Scientist: The target is a sialidase family protein from Amycolatopsis: MKILRKVVLATAASASALSFAAVPANAQPLSSAPYGAYANEGTFPSSGPCPHGSFRVQQEYTTNAPNALGGLITITVRLYYYGACGAFAEAQAADSSQASDRCSIVVDRSDDGGASWSSEEGWMDNGWAETKIANNLNGRLARGALVCDNLSGPLFIFRTNWY

The starting nanobody, with both chains numbered sequentially, is: QVQLQESGGGLVQAGGSLRLSCKASGITSRPRRMTWYRQAPGKERELVALIFSGGFIYTVDSVKGRFTISRDNVQNTVYLEMNNLKPEDTAVYYCNAWSYPTERDYWGQGTQVTVSS

Structure prediction before any mutation:
Amino acid sequence: MKILRKVVLATAASASALSFAAVPANAQPLSSAPYGAYANEGTFPSSGPCPHGSFRVQQEYTTNAPNALGGLITITVRLYYYGACGAFAEAQAADSSQASDRCSIVVDRSDDGGASWSSEEGWMDNGWAETKIANNLNGRLARGALVCDNLSGPLFIFRTNWY
Amino acid sequence: QVQLQESGGGLVQAGGSLRLSCKASGITSRPRRMTWYRQAPGKERELVALIFSGGFIYTVDSVKGRFTISRDNVQNTVYLEMNNLKPEDTAVYYCNAWSYPTERDYWGQGTQVTVSS
């Protein structure tokens, strides 16, 4: 368990009521005992063991990303976490009429302290996207990344901190 | 190591057709953007068409309606179908791939297309 989690914005009603609940057996912060290796990895947050309502925003940023019309669009990038399941990332455009369908939200998972990672993408549709779950339990890390198309040169990339 | 291999070039008469292929190998993740460039003798390399892994396509005006780009994300292969070829299309055609998370461009060696009048 990482003792020094990065807490950028924890004011979304994540409330002390969450801490009252018993520690989930699959997300024990004081144990390195193995869970199912990558349980829930590659599934969307939904009903069942990993519902959206169980996740809390751990990081939230805004950024100005390029759009296809030669301008900029403001996009909010969020990294969600639920200790029984892992993390997923979300992107939301401030104005869906500005067509942000050339951006994707990415969740990176690192098993080696951020030295290398694998990635899952969710493509923006009507100003919104989410990723599948990355299992950052058991000492692994996750971060969100906004990746927007660019016709030439490097793509636009904005990343959260590792969590 | 990542390698790009173009194929399908050759000599063709004006009005003819060719299909170029570019296969990316040694890649651990799907390239975000795959692009065809061309370079005619004595000219700068220029963009022809590109396709993103999300399906967005851009084709330059000079070949729009004649050239069609497509990709197979399972095989990491991009295609360029070239119809109604003109002598002005004569060039070496290069494949490029940009990959996340490496954030690097990869280039093929090129394939010659020659359109005779």

Colleague: Every structure and outcome here is computed, and none is measured.

Scientist: The first candidate swaps the binder's Arg32 to Tyr, Tyr58 to Phe, Tyr100 to Met and Glu103 to Arg. On the target, Arg32 salt-bridges Glu121 and Asp149, Tyr58 contacts Leu151, Tyr100 hydrogen-bonds Asp108 and Arg159, and Glu103 pairs with Arg159. Does this help or hurt?

Colleague: It hurts predicted binding badly, and no reliable pose emerges. Lost polar contacts could contribute, but no single swap can be blamed.

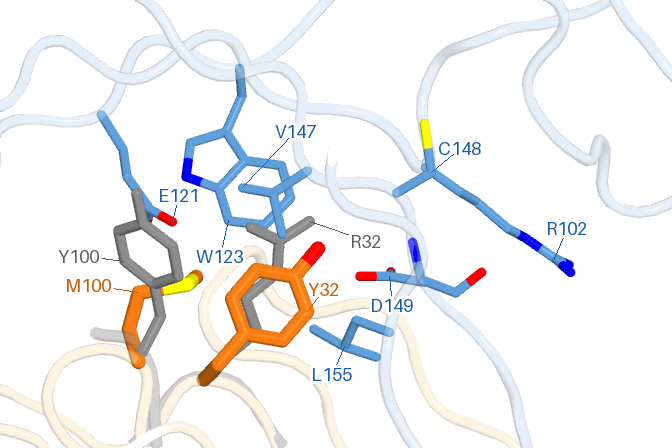
Arg32 to Tyr and Tyr100 to Met, laid onto the earlier pose with target Glu121, Trp123 and Asp149 (old side chains gray, new orange, target residues blue). Throughout, dashed lines are the polar contacts of just the one model drawn; some don't hold up in repeat predictions, and the text doesn't count them.

Scientist: How does Gly54 to Leu fare against the current lead, still the starting design? That CDR2 glycine grazes the target's Trp123.

Colleague: It is predicted to fare worse, with no dependable placement. The loop may need glycine's flexibility or small size.

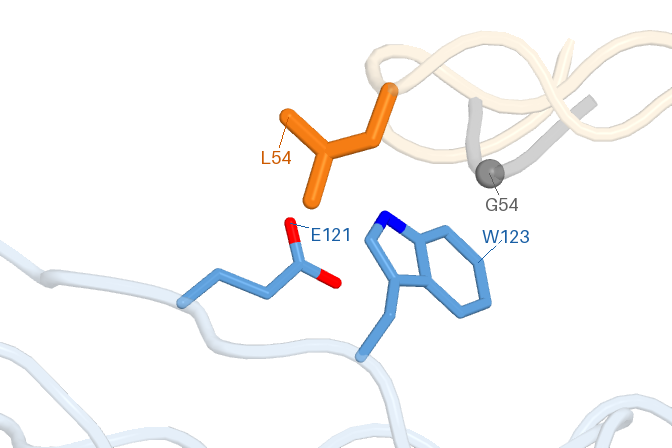
Gly54 to Leu, with target Glu121 and Trp123.

Scientist: Before I order Arg32 to Leu, does it hurt binding? Besides its salt bridges, this CDR1 arginine hydrogen-bonds the target's Ser104 and lies against Trp123, Val147 and Leu155.

Colleague: No, it is predicted to help, and becomes the current lead. Leucine rests on the target's Glu121 and Val147. The pose shifts: binder Arg33 now pairs with target Asp149 and binder Phe52 meets target Arg102, though Tyr100 leaves target Ile157. A nonpolar side chain may suit this partly greasy patch better than a charge that must shed its water.

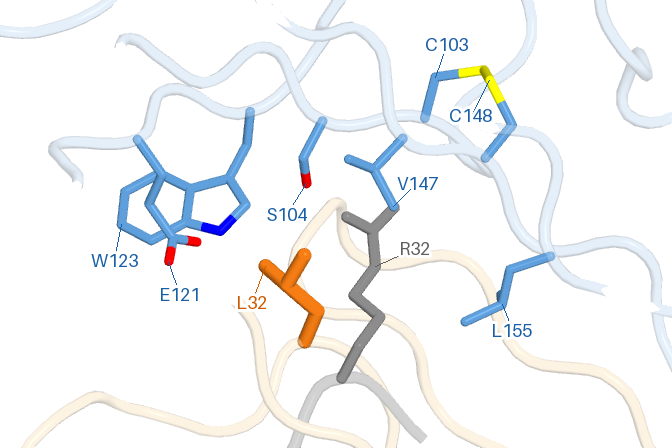
Arg32 to Leu, with target Glu121, Trp123 and Val147.

Scientist: Is it correct that Glu103 to Asp outperforms the current lead? In the starting pose, this CDR3 glutamate touches the target's Ile157 and pairs with Arg159.

Colleague: No, it is predicted to underperform by a wide margin, without a credible pose. Aspartate keeps the charge but is a carbon shorter, so it may bring that charge against a nonpolar surface without reaching the arginine.

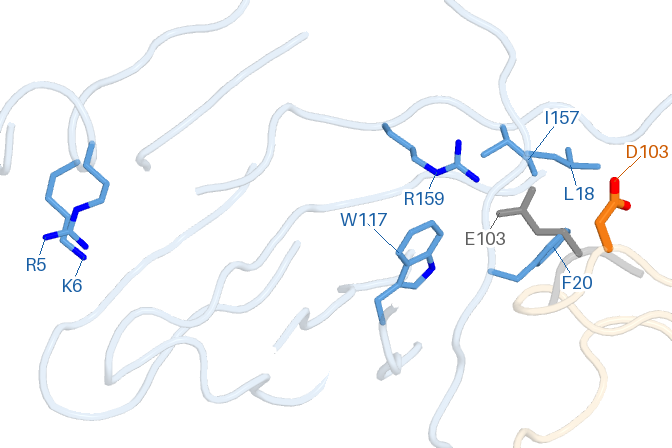
Glu103 to Asp, with target Trp117, Ile157 and Arg159.

Scientist: What would you expect from Phe56 to Leu in CDR2? The ring lies against the target's Asp101, Arg102 and Leu151.

Colleague: Expect much weaker binding. Leucine ends up on the target's Trp123, while binder Leu50 loses target Leu151 and binder Trp98 loses target Val147. A flat ring against Arg102 probably helps hold the binder in position.

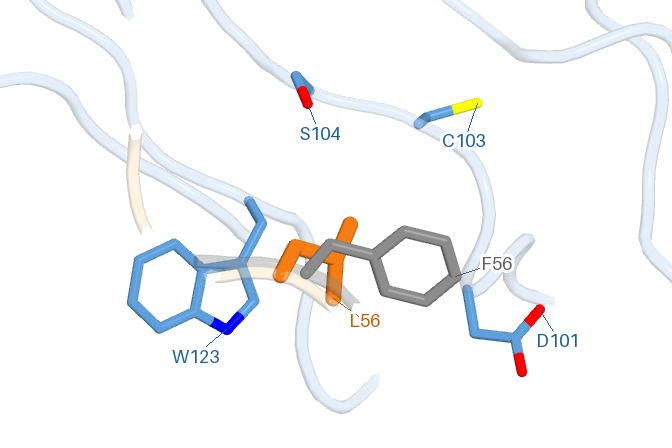
Phe56 to Leu, the old binder laid onto the new pose, with target Asp101 and Trp123.

Scientist: Take Ser53 to Arg, Gly54 to Val, Gly55 to Tyr and Tyr100 to Lys. Ser53 hydrogen-bonds the target's Ser104 and Glu121, both glycines skim its Asp101, and Tyr100 spans its Val106, Asp108, Val147 and Arg159. True or false: binding changes very little.

Colleague: False; predicted binding deteriorates sharply, and the pose is uncertain. Crowding CDR2 and removing the Tyr100 ring are both plausible causes, but they can't be separated here.

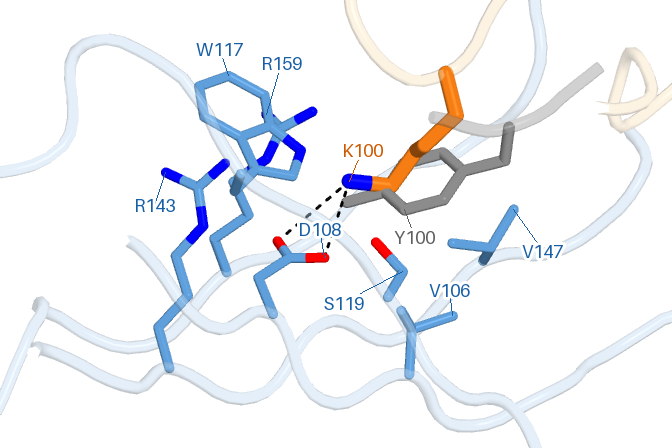
Tyr100 to Lys, with target Val106, Asp108 and Arg159.

Scientist: Do Phe56 to Tyr and Pro101 to Gly help or hurt? Phe56 contacts the target's Asp101, Arg102 and Leu151, and CDR3's Pro101 brushes its Trp117 and Ser119.

Colleague: They hurt, by the prediction. Tyrosine keeps Asp101 and Arg102 but not Leu151, and glycine only skims Trp117. The binder's Leu50 and Phe52 also lose contacts. Glycine might loosen CDR3, though either swap could be responsible.

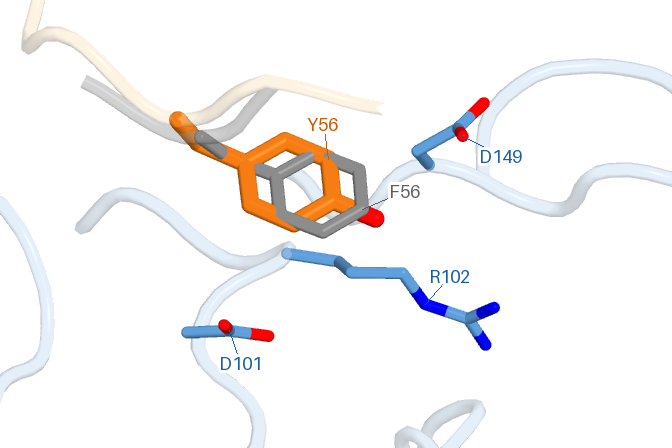
Phe56 to Tyr, the old binder laid onto the new pose, with target Asp101 and Arg102.

Scientist: How does a candidate with Ser53 to Gly and Pro101 to Thr fare? The serine bonds to the target's Ser104 and Glu121, and the proline lightly meets its Trp117 and Ser119.

Colleague: It fares better in the prediction and becomes the current lead. The Gly53 backbone hydrogen-bonds the target's Trp123, and Thr101 contacts the target's Ser118. Dropping the serine may let CDR2 settle closer, but the credit belongs to the pair.

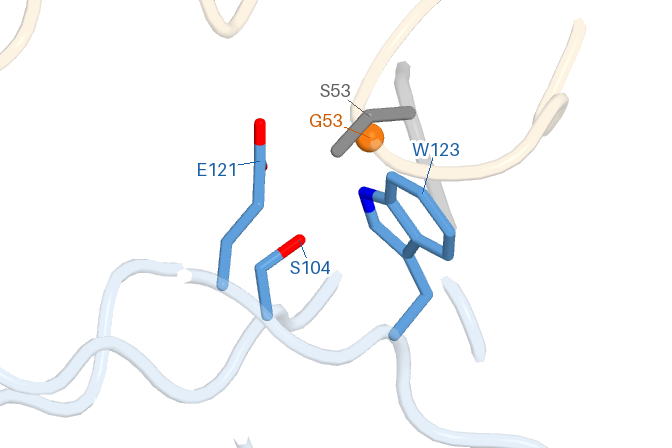
Ser53 to Gly, with target Ser104, Glu121 and Trp123.

Scientist: Before I order Phe56 to Tyr by itself, does it hurt? In this lead, the ring rests on the target's Arg102.

Colleague: No, it is predicted to be essentially neutral, so the lead stays. Tyrosine touches the target's Asp101, Arg102 and Leu151. Keeping the ring seems sufficient. That casts suspicion on Pro101 to Gly in the earlier pair, although the background differs.

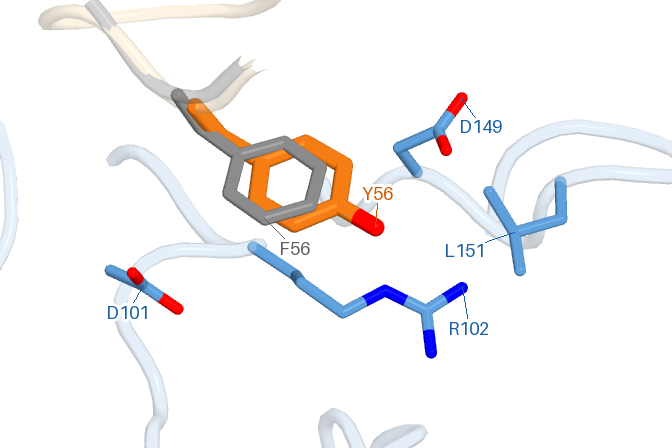
Phe56 to Tyr, with target Asp101, Arg102 and Leu151.

Scientist: Is it correct that Phe52 to Val outperforms the current lead? This CDR2 ring covers the target's Arg102, Cys103, Val147, Cys148 and Asp149.

Colleague: No, its predicted binding is far poorer. Valine reaches only Asp149. It is hydrophobic too, but probably too small to fill the space between those target segments.

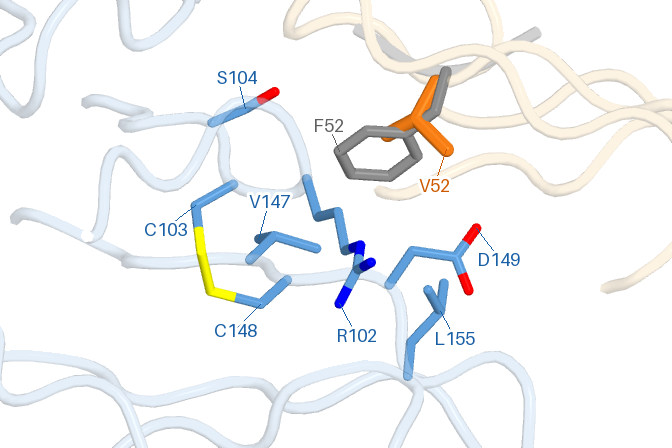
Phe52 to Val, with target Arg102, Cys103, Cys148 and Asp149.

Scientist: What would you expect from Leu32 to Met, Gly55 to Arg, Phe56 to Tyr and Glu103 to Ile? On the target, Leu32 contacts Glu121 and Val147, Gly55 has no lasting partner, Phe56 rests on Arg102, and Glu103 touches Trp117 and pairs with Arg159.

Colleague: Expect stronger binding, probably; this becomes the current lead. Met32 keeps leucine's partners, Arg55 salt-bridges the target's Asp125, and Tyr56 hydrogen-bonds its Arg102. Ile103 only brushes its Val7, Ile157 and Arg159, so the old salt bridge is dispensable here. The binder's Tyr37 and Asp105 now engage target Arg5, while Tyr100 loses its bond to Arg159. The new charge pair may help, but its effect isn't isolated.

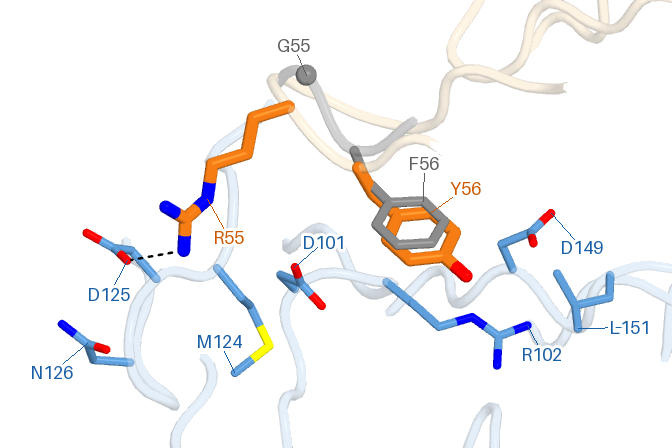
Phe56 to Tyr and Gly55 to Arg, with target Asp101, Arg102 and Asp125.

Scientist: CDR3's Asp105 salt-bridges the target's Arg5 and bonds to its backbone. True or false: Asp105 to His changes binding very little.

Colleague: True, as modelled, and the lead stays. Histidine finds no stable partner, and binder Tyr37 also releases Arg5. However, Tyr100 regains its bond to target Arg159, and Ile103 meets target Trp117. Either these compensate or the Arg5 contacts are worth little.

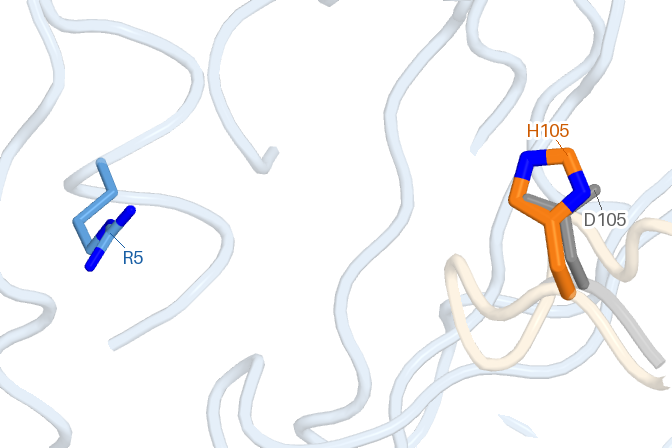
Asp105 to His, with target Arg5.

Scientist: Do Leu50 to Lys, Gly53 to Thr, Asn96 to Asp and Thr101 to Leu help or hurt? On the target, Leu50 lies against Asp149 and Leu151. The others touch lightly: Gly53 at Ser104, Glu121 and Trp123, Asn96 at Arg5, and Thr101 at Trp117 and Ser119.

Colleague: They hurt predicted binding. Lys50 salt-bridges the target's Asp149 and bonds to its Asn150 backbone, but gives up Leu151. Thr53 stays marginal, Asp96 has no partner, and Leu101 contacts target Trp117. Binder Arg33 loses its backbone bond to Leu151. Weakening the hold on that leucine may outweigh the new salt bridge.

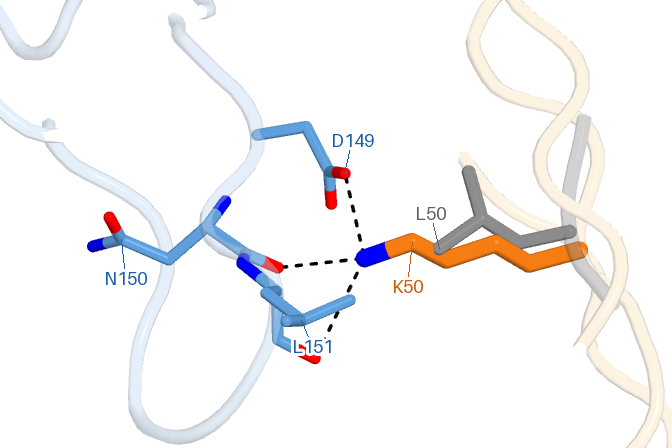
Leu50 to Lys, with target Asp149, Asn150 and Leu151.

Scientist: How do Leu50 to Glu and Gly53 to Met fare, starting from those same contacts?

Colleague: Far worse, in the prediction. Glu50 pairs with the target's Arg5 but sits near its Asp149, a like charge. Met53 presses on the target's Ser104 and Glu121, while binder Met32 loses Glu121 and binder Phe52 loses Cys148. Repulsion and crowding could both contribute.

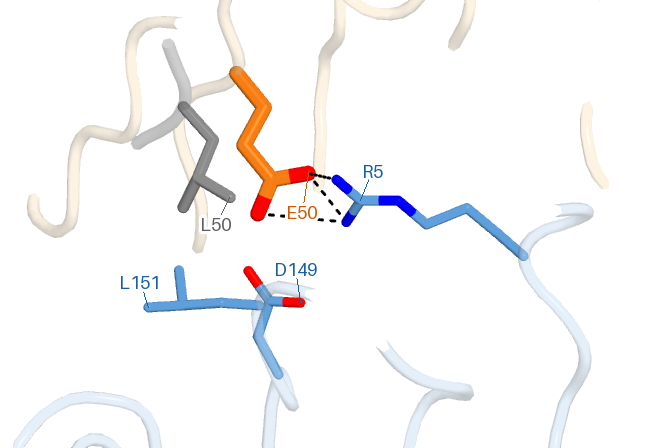
Leu50 to Glu, with target Arg5, Asp149 and Leu151.

Scientist: Before I order Met32 to Arg with Ile103 to Gly, do they hurt? Met32 rests on the target's Glu121 and Val147, and Ile103 grazes its Val7, Ile157 and Arg159.

Colleague: Yes, predicted binding suffers greatly, and no trustworthy pose remains. That fits the earlier preference for leucine over arginine at 32, though glycine may also unsettle CDR3.

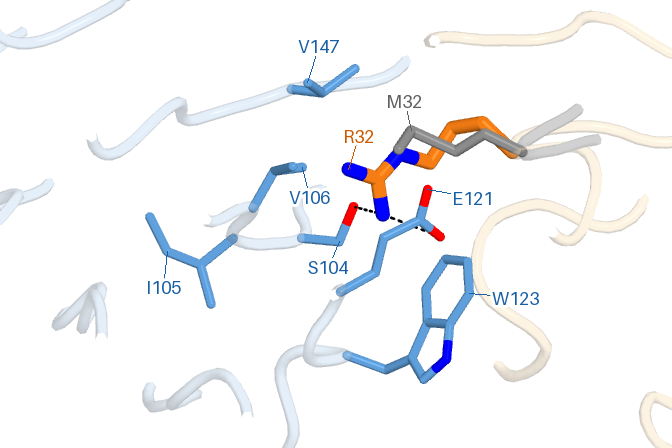
Met32 to Arg, with target Glu121, Trp123 and Val147.

Scientist: Which design comes out best overall?

Colleague: The one carrying Met32, Gly53, Arg55, Tyr56, Thr101 and Ile103. It is predicted to bind far better than the start, with a confidently modelled interface: QVQLQESGGGLVQAGGSLRLSCKASGITSRPMRMTWYRQAPGKERELVALIFGGRYIYTVDSVKGRFTISRDNVQNTVYLEMNNLKPEDTAVYYCNAWSYTTIRDYWGQGTQVTVSS

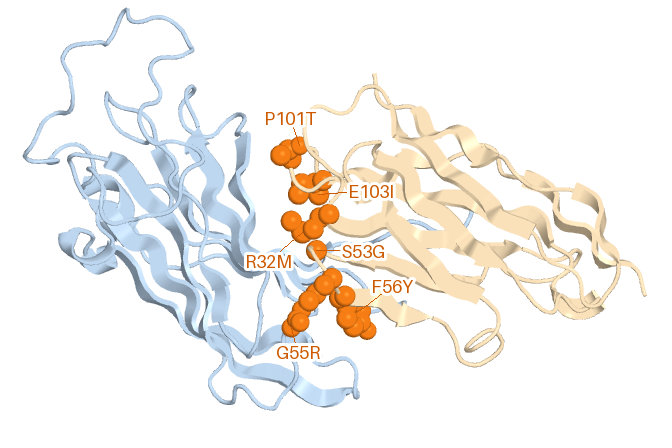
The final complex, target pale blue and binder pale orange, with side chains that differ from the start as orange spheres.

Scientist: So what does this target want from a binder?

Colleague: The predictions favor aromatic and nonpolar coverage of the surface around its Val147. That means a large ring at binder position 52, Phe or Tyr at 56 against target Arg102, and Leu or Met at 32. Trp98 and Tyr100 cover the target's strands, and Leu50 and Tyr58 hold its Leu151, though none of these is tested alone.

Among charges, the best model pairs binder Arg33 with target Asp149 and binder Arg55 with target Asp125, while the salt bridges from 103 and 105 appear replaceable. The predictions argue against arginine at 32, smaller aliphatic side chains at 52 or 56, bulk at 54 and aspartate at 103. Less certainly, since those swaps come in groups, they also disfavor charge at 50, bulk at 53 and glycine at 101 or 103.